The target is a Barstar family protein from an Alphaproteobacteria bacterium: MAWDVVQINCDAIVDERSFHEEFAQAFGFPDQYDYTTVSWLKLLSQLDNAEKRLTAVYCEPNEVITIELLNVAAFAARCPEQMTLCIEGVAYINWARIEQDLKPVLALAFYGQQYYDLSDF

The starting design is a 91-residue minibinder: SLEEAIEQLKELIEYLKEQLNNDDIDVEELRRVIVQAHKFIAHFDEILQENKDDGDNAELVEELKRLIKEAQRLNFQLFLKFDQRRRRERQ

The site is a mostly helical face of the target, with aromatic Tyr92 and Trp95 and charged residues including Asp34, Lys42, Glu88 and Glu99. The binder meets it with its second and third helices. All structures and changes in binding here come from computation, not experiment. Each candidate makes one substitution in the binder and is compared with the best design so far.

Q: What happens when Phe79, in the third helix, goes to Tyr?

A: Binding is predicted to strengthen, and Tyr79 is kept. Phe lies against the target's Ala91, Tyr92 and Trp95; Tyr retains the aromatic partners but leaves Ala91. Its hydroxyl gains no evident partner, so the contacts do not explain the improvement.

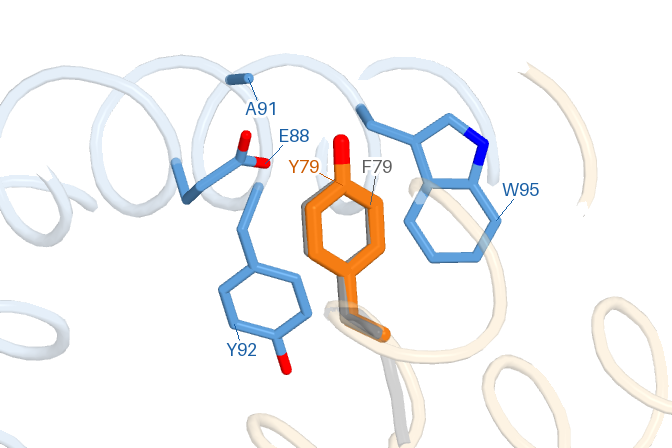
Phe79 to Tyr, with the old side chain gray, the new one orange, and target residues Glu88, Ala91, Tyr92 and Trp95 blue. In every panel, a dashed line is a polar contact in that particular model; the text follows the consensus of the predictions, so the two can differ.

Q: In the second helix, what does Arg31 to Gly do?

A: It is predicted to weaken binding. Arg31 rests on the target's Trp95 and forms a salt bridge with Glu99. Gly has no side chain for either job, and the candidate cannot be placed reliably on the target.

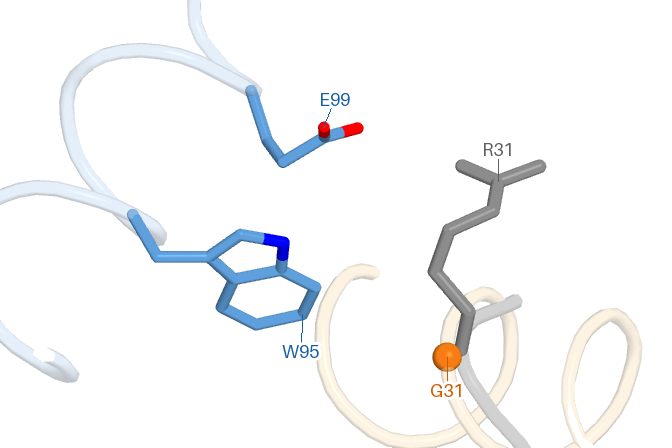
Arg31 to Gly, beside target Trp95 and Glu99.

Q: And Arg31 to Glu?

A: Predicted binding weakens here too, again with no dependable model of the complex. The reversed charge would plausibly repel the target's Glu99, which Arg attracts.

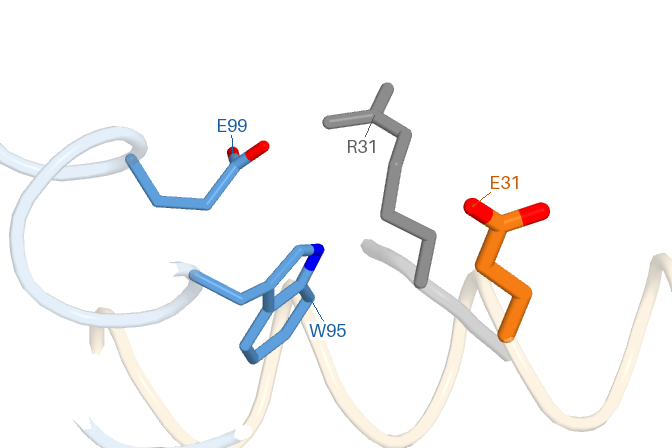
Arg31 to Glu, near target Trp95 and Glu99.

Q: How does Gln49 to Glu, in the second helix, fare?

A: The prediction is stronger binding, so Glu49 stays. Gln has no consistent partner, whereas Glu forms a salt bridge with Lys52 in a target loop. The side chains are similar in size, which points to charge as the cause.

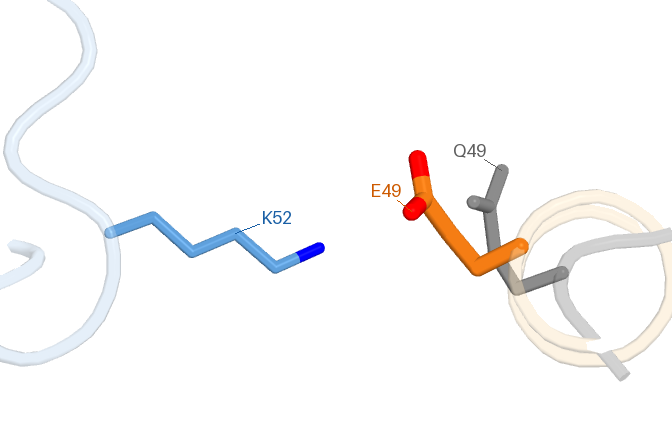
Gln49 to Glu, with target Lys52.

Q: One turn back along that helix, what comes of Asp45 to Glu?

A: This substitution is predicted to strengthen binding and is carried forward. Both acids pair with the target's Lys42. The extra methylene may let the charges meet more comfortably, though the contacts alone show no difference.

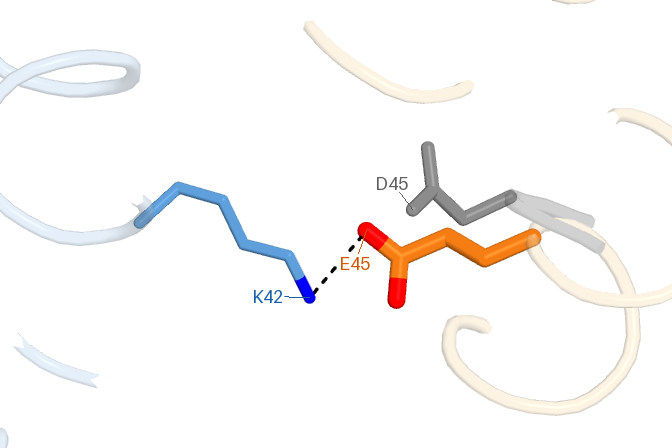
Asp45 to Glu, with target Lys42.

Q: What about Ile34 to Ala, also in the second helix?

A: Binding is predicted to weaken greatly. Ile34 sits against the target's Trp95, which Ala only grazes, and the binder's Arg31 loses its contact with that ring too. Ile34 seems to support its neighbor's packing as well as providing its own.

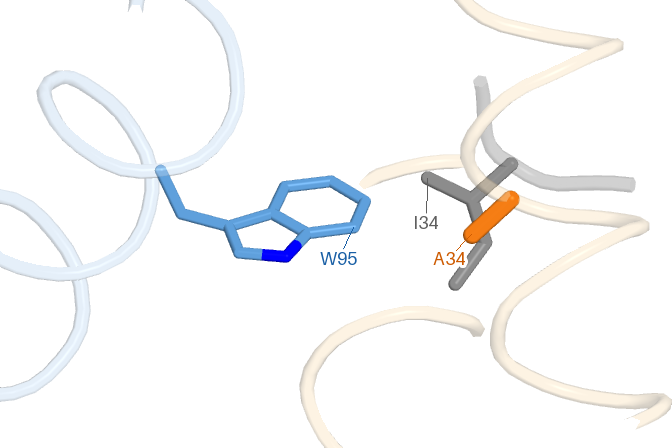
Ile34 to Ala, beside target Trp95.

Q: And Ile34 to Val?

A: Weaker binding is predicted, though the drop is smaller than with Ala. Val still reaches the target's Trp95, but with one carbon fewer than Ile. The order Ile, Val, Ala suggests that hydrophobic bulk matters here.

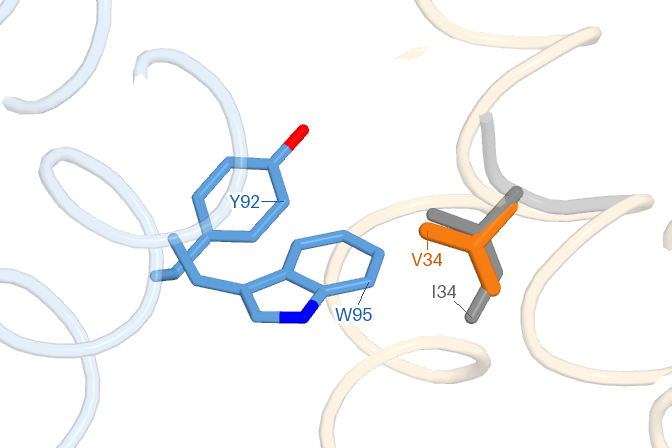
Ile34 to Val, near target Tyr92 and Trp95.

Q: What is the effect of His38 to Tyr, in the second helix?

A: It strengthens predicted binding, and Tyr38 joins the design. His38 hydrogen-bonds to the target's Tyr92 and Gln100 in the starting model, but by now only brushes them and Ala96. Tyr settles against Ala96 and Gln100, its larger ring probably filling space that His leaves open.

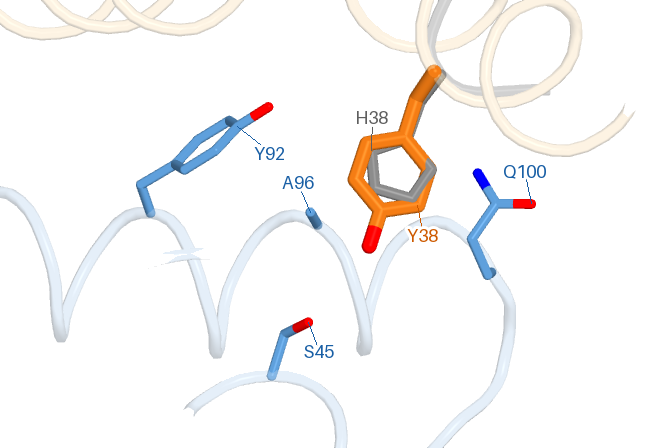
His38 to Tyr, among target Ser45, Tyr92, Ala96 and Gln100.

Q: Returning to position 45, how does Glu45 to Phe do?

A: A large weakening of binding is predicted, and the candidate finds no convincing placement. Phe cannot keep the salt bridge with the target's Lys42 that both Asp and Glu make, so this spot appears to call for an acid.

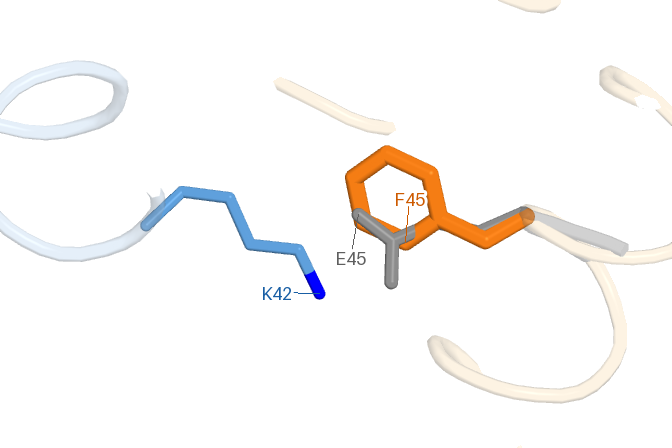
Glu45 to Phe, laid onto the earlier design's pose, with target Lys42.

Q: What follows from Arg31 to Ser?

A: The substitution is predicted to weaken binding. Ser still touches the target's Trp95, but the salt bridge with Glu99 is gone. Contact with the ring is apparently not enough.

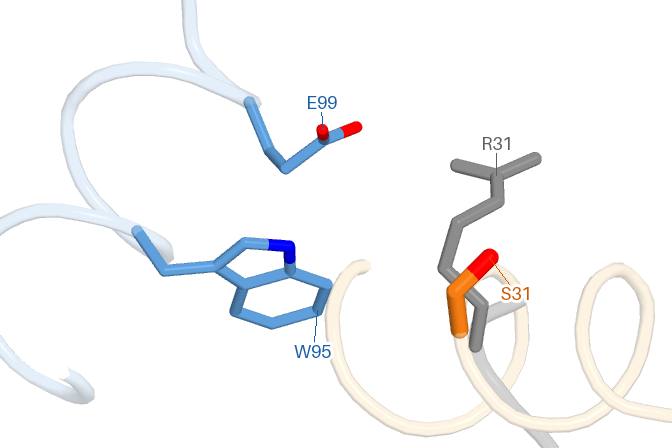
Arg31 to Ser, with target Trp95 and Glu99.

Q: How does Ala42 to Gln, in the second helix, compare?

A: Predicted binding is essentially unchanged, and Ala42 remains. Ala makes no lasting contact, while Gln hydrogen-bonds to the target's Gln100. Such a bond may simply replace bonds to water, for little net gain.

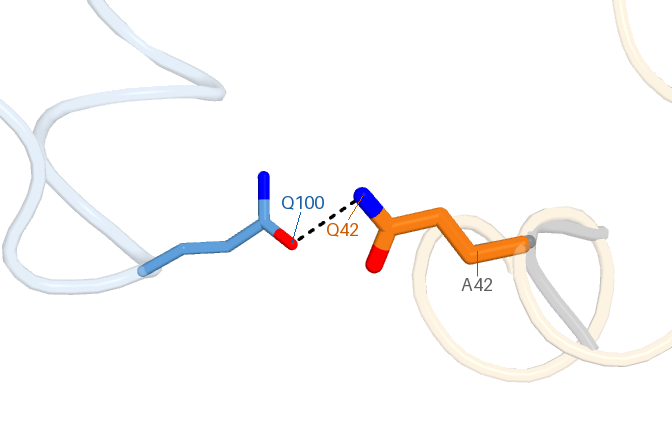
Ala42 to Gln, with target Gln100.

Q: What does Glu49 to Tyr bring?

A: Binding is expected to weaken sharply, and the modelled arrangement becomes uncertain. Tyr cannot form Glu's salt bridge with the target's Lys52. Gln lacks that bridge too, yet gives a workable model, so the bulky ring may add a cost of its own.

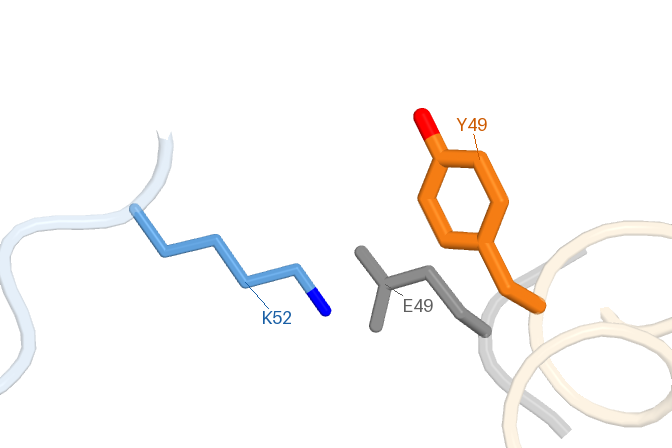
Glu49 to Tyr, laid onto the earlier design's pose, with target Lys52.

Q: Back in the third helix, what about Tyr79 to Arg?

A: The prediction is much weaker binding, with no trustworthy fit to the target. Tyr79, like Phe before it, nestles against the target's Tyr92 and Trp95. A flexible, charged chain is probably a poor replacement for a ring there.

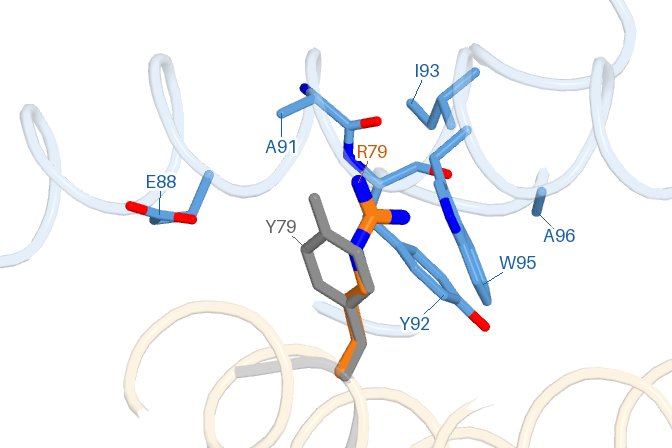
Tyr79 to Arg, laid onto the earlier design's pose, among target residues including Glu88, Tyr92 and Trp95.

Q: One turn away, what happens with Phe76 to Val?

A: It is predicted to weaken binding severely. Phe76 is surrounded by the target's Thr37, Leu41, Leu85, Glu88, Gly89 and Tyr92, whereas the Val candidate yields no reliable complex. Val is likely too short to fill this pocket.

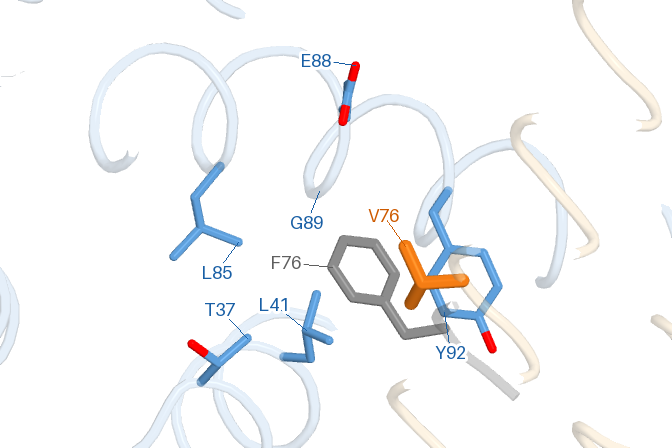
Phe76 to Val, with target Thr37, Leu41, Leu85, Glu88, Gly89 and Tyr92.

Q: How does Arg31 to Tyr turn out?

A: Predicted binding weakens markedly. Tyr lies against the target's Trp95 and hydrogen-bonds to it and to Glu99, but the salt bridge is lost. Elsewhere, binder Lys39 leaves target Gln100, and binder Phe82 leaves Trp95. The ring may nudge the binder out of position, on top of the loss of positive charge shared by every replacement here.

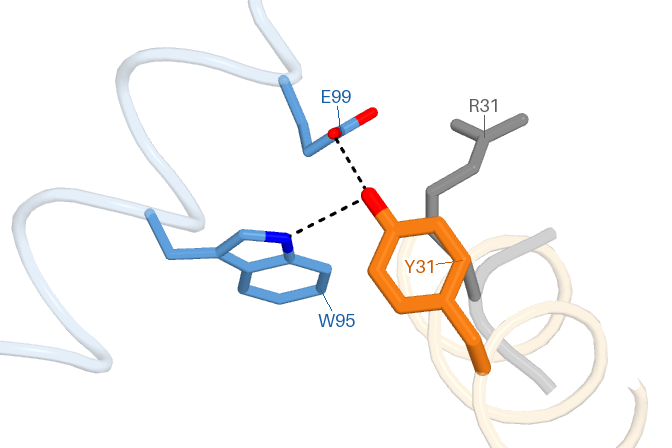
Arg31 to Tyr, beside target Trp95 and Glu99.

Q: And Phe76 to Trp?

A: Binding is predicted to stay about the same, so Phe76 is retained. Trp touches the same target residues as Phe. The pocket seems to accept a larger ring without rewarding it.

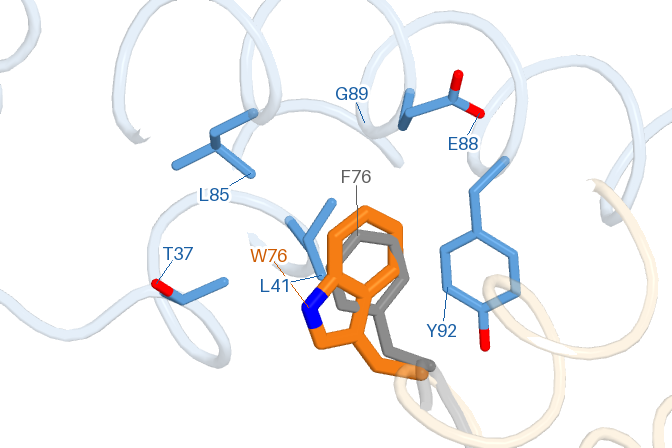
Phe76 to Trp, with target Thr37, Leu41, Leu85, Glu88, Gly89 and Tyr92.

The best design overall combines His38 to Tyr, Asp45 to Glu, Gln49 to Glu and Phe79 to Tyr. It is predicted to bind far more strongly than the start, with a confidently modelled interface.

Its sequence is: SLEEAIEQLKELIEYLKEQLNNDDIDVEELRRVIVQAYKFIAHFEEILEENKDDGDNAELVEELKRLIKEAQRLNFQLYLKFDQRRRRERQ

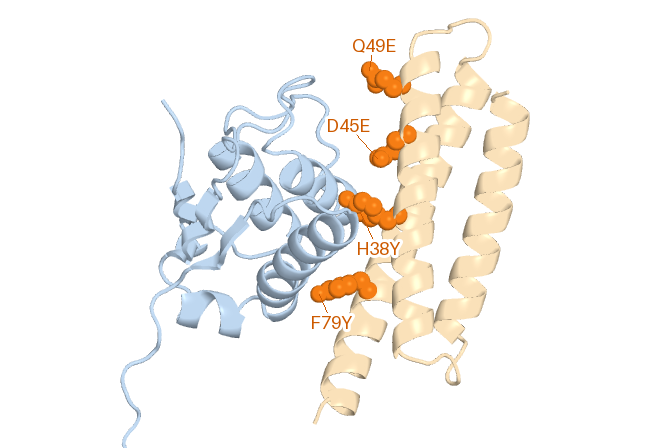
The final complex, with the target pale blue, the binder pale orange, and side chains that differ from the start as orange spheres.

For this target, the predictions favor an aromatic and hydrophobic center. Binder position 76 needs a large ring, Phe or Trp, in the pocket by the target's Leu41 and Leu85. Tyr does best at 79, against target Tyr92 and Trp95, and at 38, against Ala96 and Gln100. Ile is preferred at 34, also against Trp95.

Around that center, they favor complementary charges: binder Arg31 for target Glu99, Glu45 for Lys42, and Glu49 for Lys52. They argue against shrinking binder positions 34 or 76, putting Arg at 79, or trading those charged side chains for rings, and they suggest that an extra hydrogen bond alone need not help.